Swapping side chains on a minibinder for a DUF4156 protein

The target is a DUF4156 domain-containing protein from Xanthomonadales.

Target sequence: MRALIGLALVSVLLAGCSSKEDRAVESCSAEIARQFTDKTYEIDAADMRANVKPEGDDMLRVTSSITFDPGLPREVKQTFDCKVRVRDDAMEVISVQYIW

Starting binder: SEREEVIFLVELILQILKFGLREHEERIERFPKHAKRYKKIKKKVEKLQEEVDKLIREGDDNLVEVLRKIIEELKELHKELRELVDEVIPAEQ

Structure prediction before any mutation:
């Protein structure tokens, strides 16, 4: 059954394309990195991916948490709310808002 | 220390707030009523940044108490900015 090898390779290559939800998580992560070039922080991409929701006709909303200076006494953990507008050829981060 | 933690938090909130002001300025200024609210928020944030810088530089015994009050005021300004941004996003294509 050597034909299975060729078919499996094609399926794996096609399944490697990013979903819009995956791209939204990536875009939100990049925007957060841009905002906090001077900070140490952690975000959880799997939690972000699990919490992508539609918002209106052309947006996705990613809700998760960010932890600044994790493990240090001054550690701060906050919820963020990232809104991304989905276009055919682009993801545009509209806002990243933090909930206090 | 409590002092270190409060200074970190107030500077973090200021950083977030100033970034939000900068990133949404063009979008908000297209709408005259929103632009007026935006400028009021921006002026208050700038004043509070200056007050925070002065307080940290002086290092008085009541620093933590005063910074905690400023943190609460900054949280209110952040809420106002969030509301302002959310009001203009649906009007934009």
């Amino acid at each position: 059954m050597r034909a299975l090898i060729g078919l499996a390779l094609v399926s794996v290559l096609l399944a490697g394309c990013s979903s819009k939800e995956d791209r939204a998580v990536e875009s939100c992560s990049a925007e957060i990195a841009r905002q906090f070039t001077d900070k140490t922080y952690e975000i959880d991409a799997a939690d972000m991916r699990a919490n992508v929701k539609p918002e209106g006709d052309d947006m996705l909303r990613v809700t998760s948490s960010i932890t600044f200076d994790p493990g240090l006494p001054r550690e701060v953990k906050q919820t963020f709310d990232c809104k991304v507008r989905v276009r055919d050829d682009a993801m545009e981060v509209i806002s990243v808002q933090y909930i206090w | 220390s409590e002092r270190e933690e409060v200074i970190f938090l107030v500077e973090l909130i200021l950083q977030i707030l100033k970034f939000g002001l900068r990133e949404h300025e063009e979008r908000i200024e297209r709408f005259p009523k929103h632009a007026k609210r935006y400028k009021k928020i921006k002026k208050k944030v700038e004043k509070l940044q200056e007050e925070v810088d002065k307080l940290i530089r002086e290092g008085d015994d009541n620093l933590v108490e005063v910074l905690r009050k400023i943190i609460e005021e900054l949280k209110e300004l952040h809420k106002e900015l969030r509301e302002l941004v959310d009001e203009v996003i649906p009007a934009e294509q």

Every structure and binding effect here is a computed prediction; nothing has been measured.

Is Leu17 to His, in the binder's first helix, a stronger binder, a weaker binder or no change? Stronger, by prediction, so it becomes the incumbent, the best design so far. Neither residue holds a steady contact with the target. Elsewhere, binder Glu23 leaves target Arg34 for Ser95 and the Val96 backbone, while binder His78 and Asp86 lose hydrogen bonds. These shifts do not clearly explain the gain.

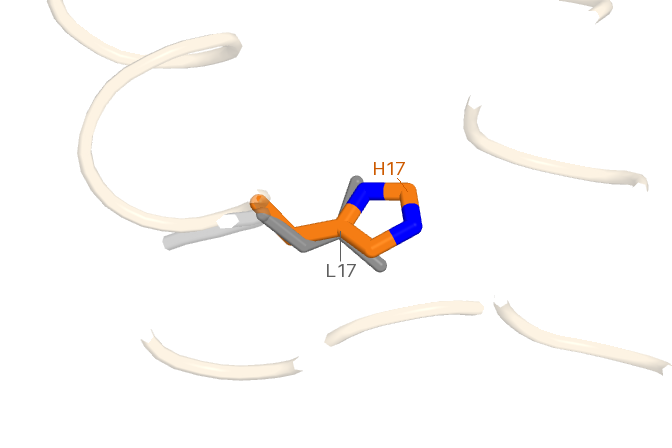
Leu17 to His, with no target residue near enough to draw; close-ups show old side chains gray, new ones orange and target residues blue. These views use one predicted model apiece and draw its polar contacts as dashes; only those that persist from model to model count as bonds in the text.

How does Phe19 to Ile, in the same helix, compare with the incumbent? It is predicted to outperform it and is carried forward. Phenylalanine rests against target Gln35, whereas isoleucine also reaches Phe36, suggesting that a compact, branched hydrophobe fits better. Binder Glu23 returns to its salt bridge with target Arg34, and binder Asp86 regains its hydrogen bond to Gln97.

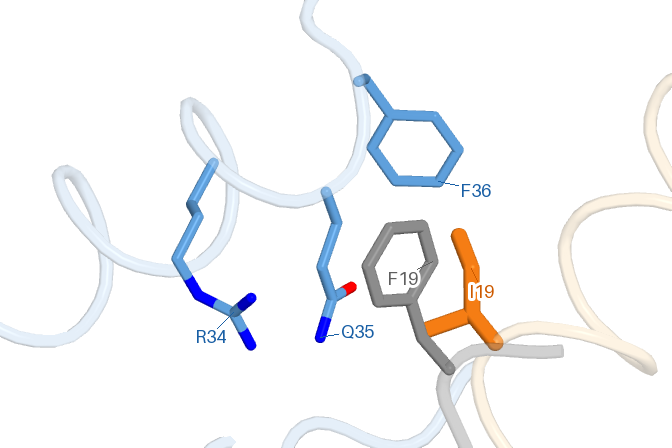
Phe19 to Ile, with target Arg34, Gln35 and Phe36.

Does Glu92 to Val, in the binder's tail, enhance affinity? No, predicted affinity is comparable, and the incumbent stays. Glutamate only grazes target Asp58 and Arg85, and valine has no lasting partner. A hydrogen bond from the binder's Pro90 backbone to Arg85 also goes, apparently at little cost.

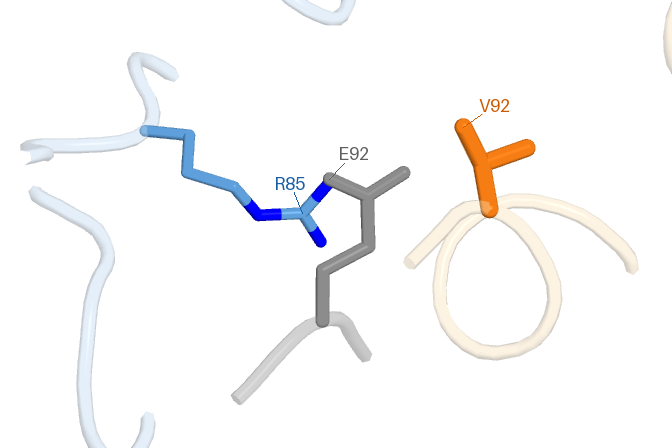
Leu12 aside, this view shows Glu92 to Val near target Arg85, with the old binder laid onto the new pose.

Where does Leu12 to Asp, in the first helix, belong: stronger, weaker or unchanged? It is a far weaker binder in the model and is dropped. Leucine packs against target Phe68 and Val76. Aspartate trades that for salt bridges to Lys39 and Arg74, close to the like charge of Asp69. The bridges probably cannot repay the cost of putting a charge against a hydrophobic patch.

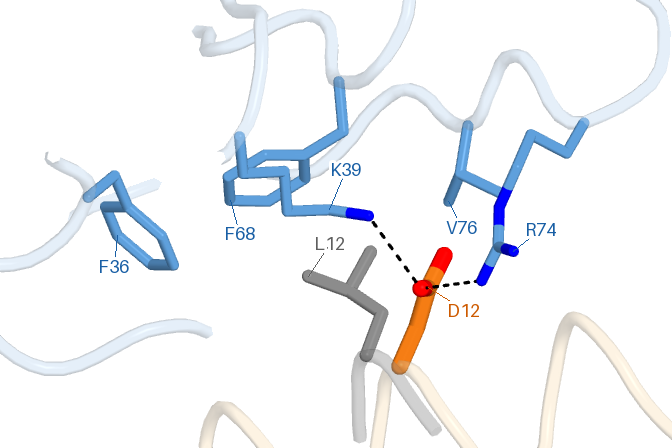
Leu12 to Asp, with target Phe36, Lys39, Phe68, Arg74 and Val76.

How do Leu9 to Gln and Gly20 to Thr, both in the first helix, fare together? The pair beats the incumbent in predicted affinity and replaces it. Leucine lies against target Val76, which glutamine merely brushes, while threonine adds a faint touch on target Gln97. Binder His78 loses its hydrogen bond to the target's Tyr98 backbone. Replacing flexible glycine might steady the helix, but neither swap can be credited alone.

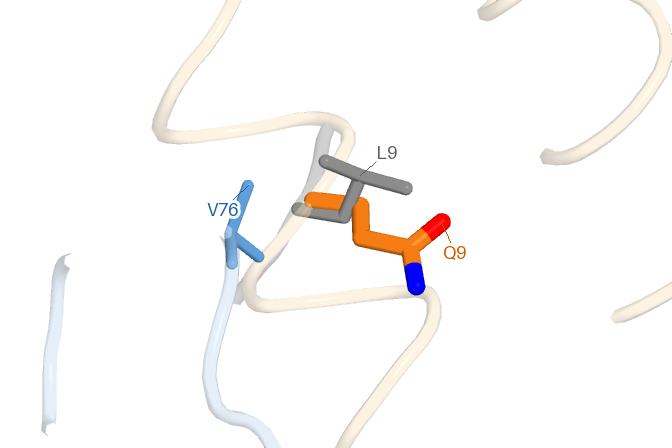
Leu9 to Gln, with target Val76.

Is affinity enhanced by Phe8 to Trp, in the first helix, with Val85 to Thr, in the third? No, it is predicted to diminish, and both are discarded. Phenylalanine sits among target Lys39, Phe68, Asp69, Arg74 and Val76; tryptophan keeps these except Asp69. Threonine replaces valine's packing on target Gln97 with a hydrogen bond. The larger ring, the added polarity or both could be responsible.

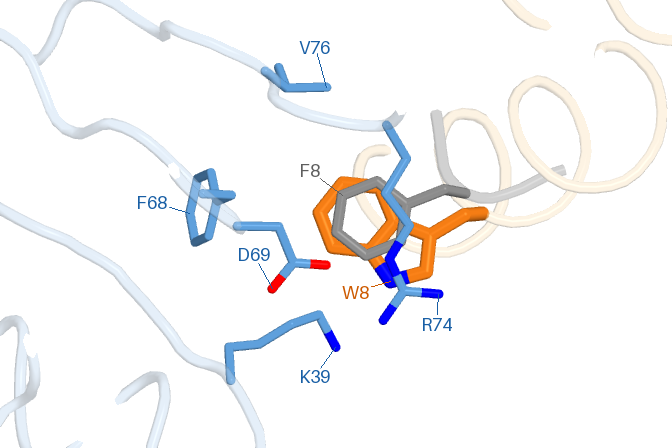
Phe8 to Trp, with target Lys39, Phe68, Asp69, Arg74 and Val76.

Which bin takes Glu4 to Asp, early in the first helix: stronger, weaker or no change? No change is predicted, so Glu4 stays. Its starting salt bridge to target Arg74 is already absent in the incumbent, and the shorter aspartate finds no steady partner either.

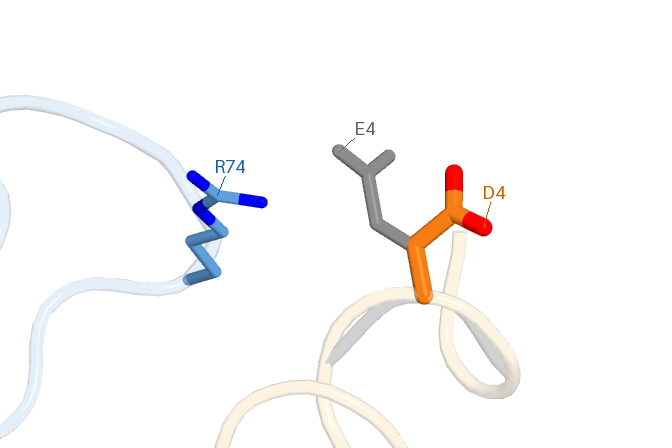
Glu4 to Asp, with target Arg74.

How does Arg27 to Gln with Glu29 to Lys measure up? Its computed affinity closely matches the incumbent's, and neither swap is kept. Both lie in the first helix. Arginine and glutamine alike only skim target Ile94, and position 29 makes no steady contact, so the altered charges seem too peripheral to matter.

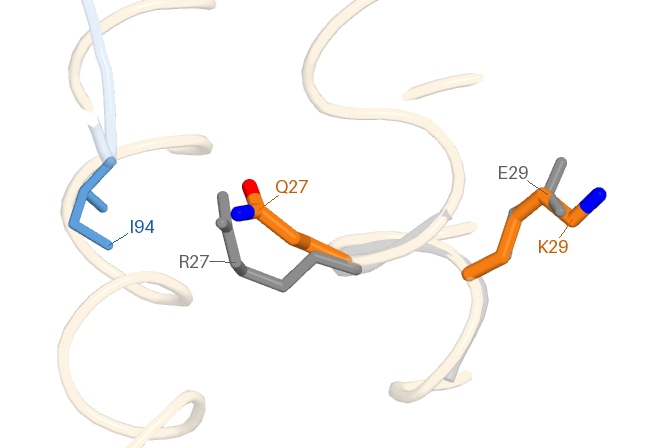
Arg27 to Gln and Glu29 to Lys, with target Ile94.

Does His78 to Tyr, in the third helix, raise affinity? No, the prediction is comparable, and His78 remains. Tyrosine keeps histidine's packing on target Trp100, adds packing on Tyr98 and hydrogen-bonds to its backbone. Meanwhile binder Val85 loses touch with target Gln97. New contacts need not bring a net gain.

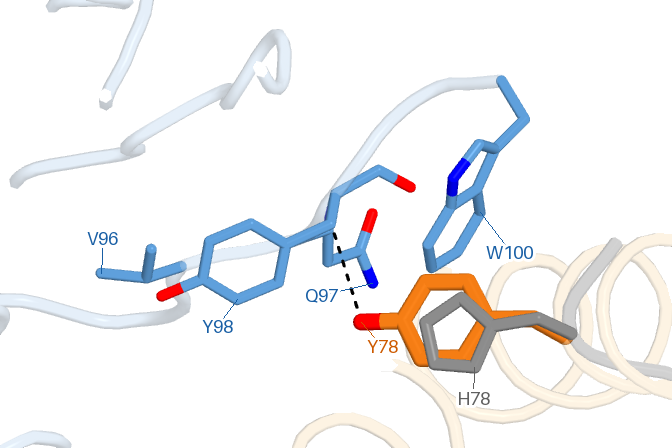
His78 to Tyr, with target Val96, Gln97, Tyr98 and Trp100.

Is Phe8 to Lys stronger, weaker or unchanged? It is modelled as a weaker binder and set aside. Lysine forms a salt bridge with target Asp69, but lies against the similarly charged Arg74 and gives up the ring's packing on Lys39, Phe68 and Val76. Broad nonpolar coverage appears to be worth more here than an ion pair.

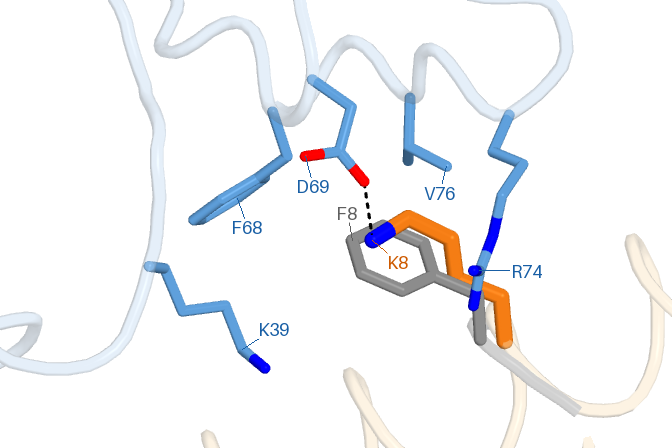
Phe8 to Lys, with target Lys39, Phe68, Asp69, Arg74 and Val76.

How does Phe8 to Leu with His78 to Glu compare? It falls far short of the incumbent in predicted affinity and is dropped. Of phenylalanine's target partners, leucine retains only Arg74, while glutamate, like histidine, leans on target Trp100. The lost packing is a plausible cause, but this step cannot separate it from the new charge at 78.

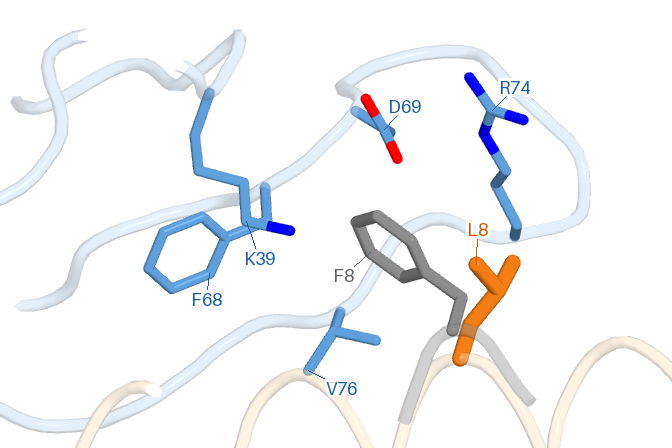
Phe8 to Leu, with target Lys39, Phe68, Asp69, Arg74 and Val76.

Do His24 to Phe, in the first helix, and Lys75 to Tyr, in the third, improve affinity together? No, computed affinity is diminished, and the incumbent stands. The new rings meet the same target residues as before, Ser95 and Trp100 respectively. Elsewhere, hydrogen bonds to the target's backbone appear, but binder Glu23 loses its bridge to Arg34 and binder Arg82 its packing on Gln97. The added bulk may shift the fit, though either swap could be the cause.

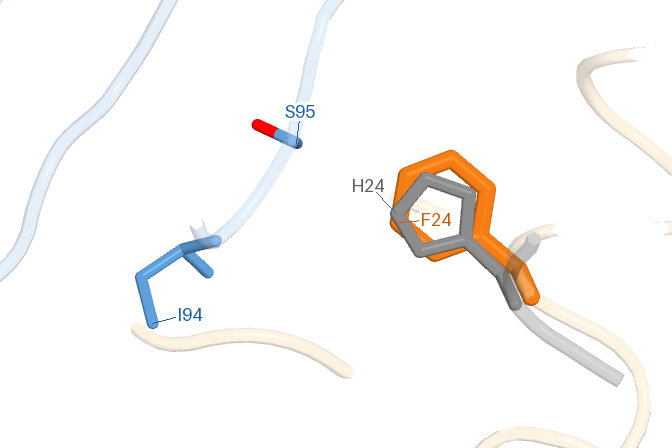
His24 to Phe, with target Ile94 and Ser95.

Would you sort Lys75 to Met as stronger, weaker or no change? The model gives no change, so Lys75 stays. Both side chains lie against target Trp100, which suggests that lysine contributes through its hydrocarbon stem and that its charge is dispensable.

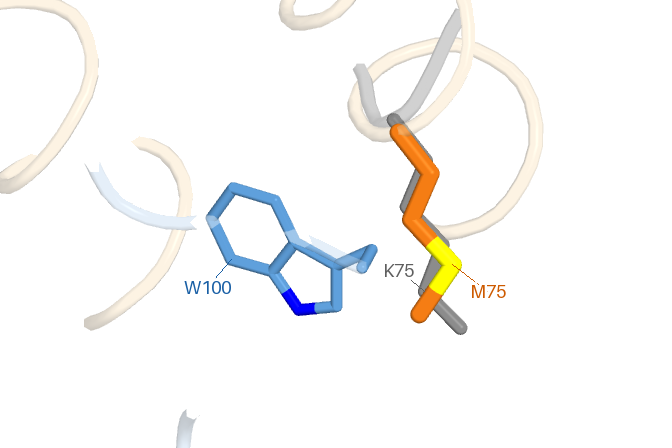
Lys75 to Met, with target Trp100.

Where does His78 to Asn, with Pro90 to Leu in the tail, stand against the incumbent? They are predicted to be about level, and the pair is not adopted. Asparagine preserves the contact with target Trp100 and hydrogen-bonds to the Tyr98 backbone, as tyrosine does, again without a net benefit. Leucine gives up proline's glancing contacts with target Met59 and Arg85.

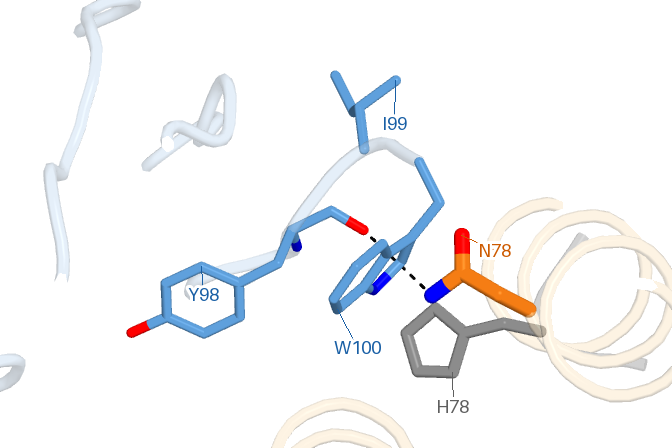
His78 to Asn, with target Tyr98, Ile99 and Trp100.

Does Gln93 to Lys, at the binder's very end, strengthen binding? No, expected affinity is comparable, and Gln93 remains. Glutamine just brushes target Asp58 and Arg85. Lysine could in principle pair with Asp58 but forms no steady contact, perhaps because the chain end is mobile.

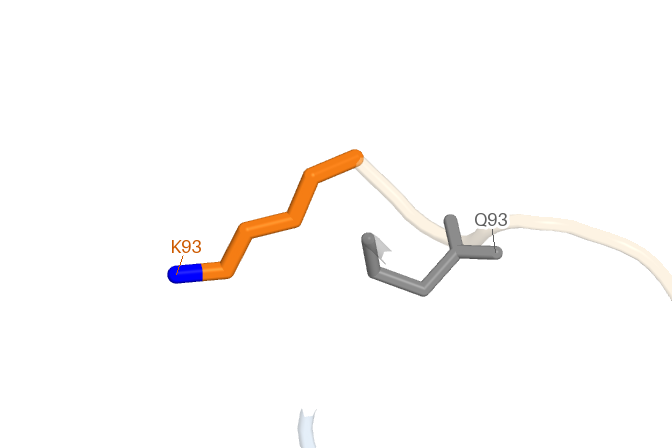
Gln93 to Lys, with the old binder laid onto the new pose and no target residue near enough to draw.

Is Arg82 to Ser, in the third helix, stronger, weaker or the same? The same, by prediction, so Arg82 is retained. Arginine's long chain lies across target Gln97 and Ile99, whereas little serine hydrogen-bonds to Gln97. Either arrangement seems acceptable here.

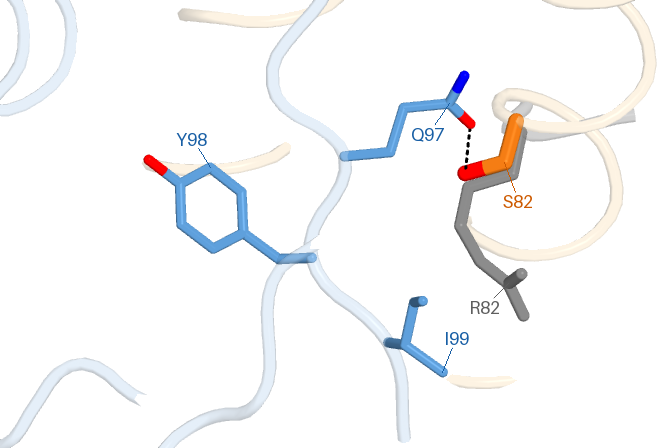
Arg82 to Ser, with target Gln97, Tyr98 and Ile99.

How does Val85 to Asp compare with the incumbent? It falls short in modelled affinity and is discarded. Like threonine earlier, aspartate exchanges valine's packing on target Gln97 for a hydrogen bond. Binder Glu23 also loses its bridge to target Arg34, although other contacts form. One reading is that a polar group here costs more in shed water than its bond returns.

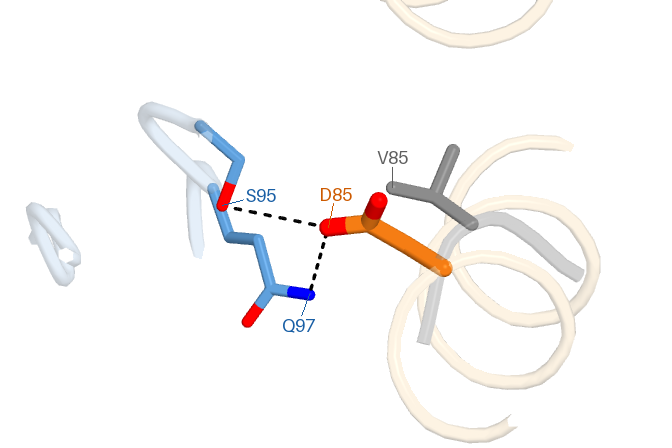
Val85 to Asp, with target Ser95 and Gln97.

Does Gln93 to Ile enhance affinity? No, it is computed to be comparable, and the incumbent holds. Isoleucine loses glutamine's light touch on target Asp58 and Arg85 and finds nothing steady in return. As with lysine, the binder's tip seems indifferent to the swap.

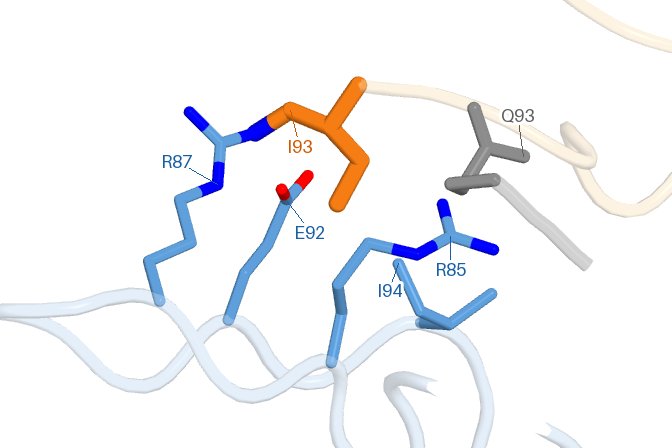
Gln93 to Ile, with target Arg85, Arg87, Glu92 and Ile94 and the old binder laid onto the new pose.

The best design overall carries Leu9 to Gln, Leu17 to His, Phe19 to Ile and Gly20 to Thr. It is predicted to bind far better than the start, with a confidently modelled interface.

Final binder: SEREEVIFQVELILQIHKITLREHEERIERFPKHAKRYKKIKKKVEKLQEEVDKLIREGDDNLVEVLRKIIEELKELHKELRELVDEVIPAEQ

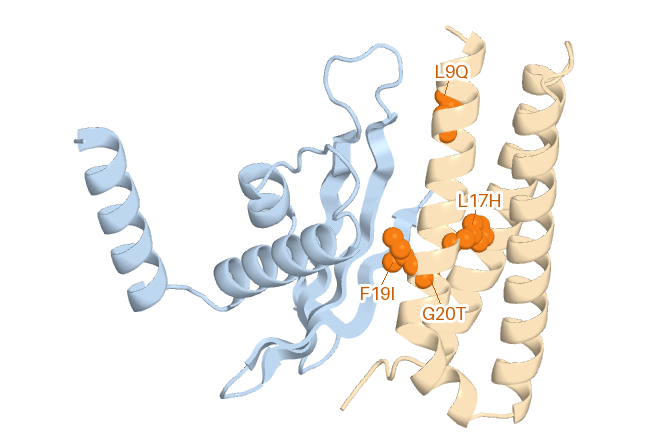
The final complex, target pale blue and binder pale orange, with side chains that differ from the start as orange spheres.

What does this target want from a binder? The predictions favor a hydrophobic face on the first helix: phenylalanine at 8 and leucine at 12 over target Phe68 and Val76, and isoleucine at 19 against Gln35 and Phe36. Binder Ile13 and Ile16 extend that face to target Trp100, though neither is varied. Around it, also unvaried, binder Gln15 hydrogen-bonds to target Asp38 and Lys39, Glu23 pairs with Arg34, and Asp86 pairs with Lys83. His17, and Gln9 together with Thr20, are favored despite little direct contact.

On the third helix, the predictions favor side chains at 75 and 78 that rest on target Trp100, with some freedom of choice, and valine at 85 beside Gln97. They argue against lysine at 8 and aspartate at 12 or 85, even where these offer a salt bridge or hydrogen bond, and show no gain from the swaps tried in the tail.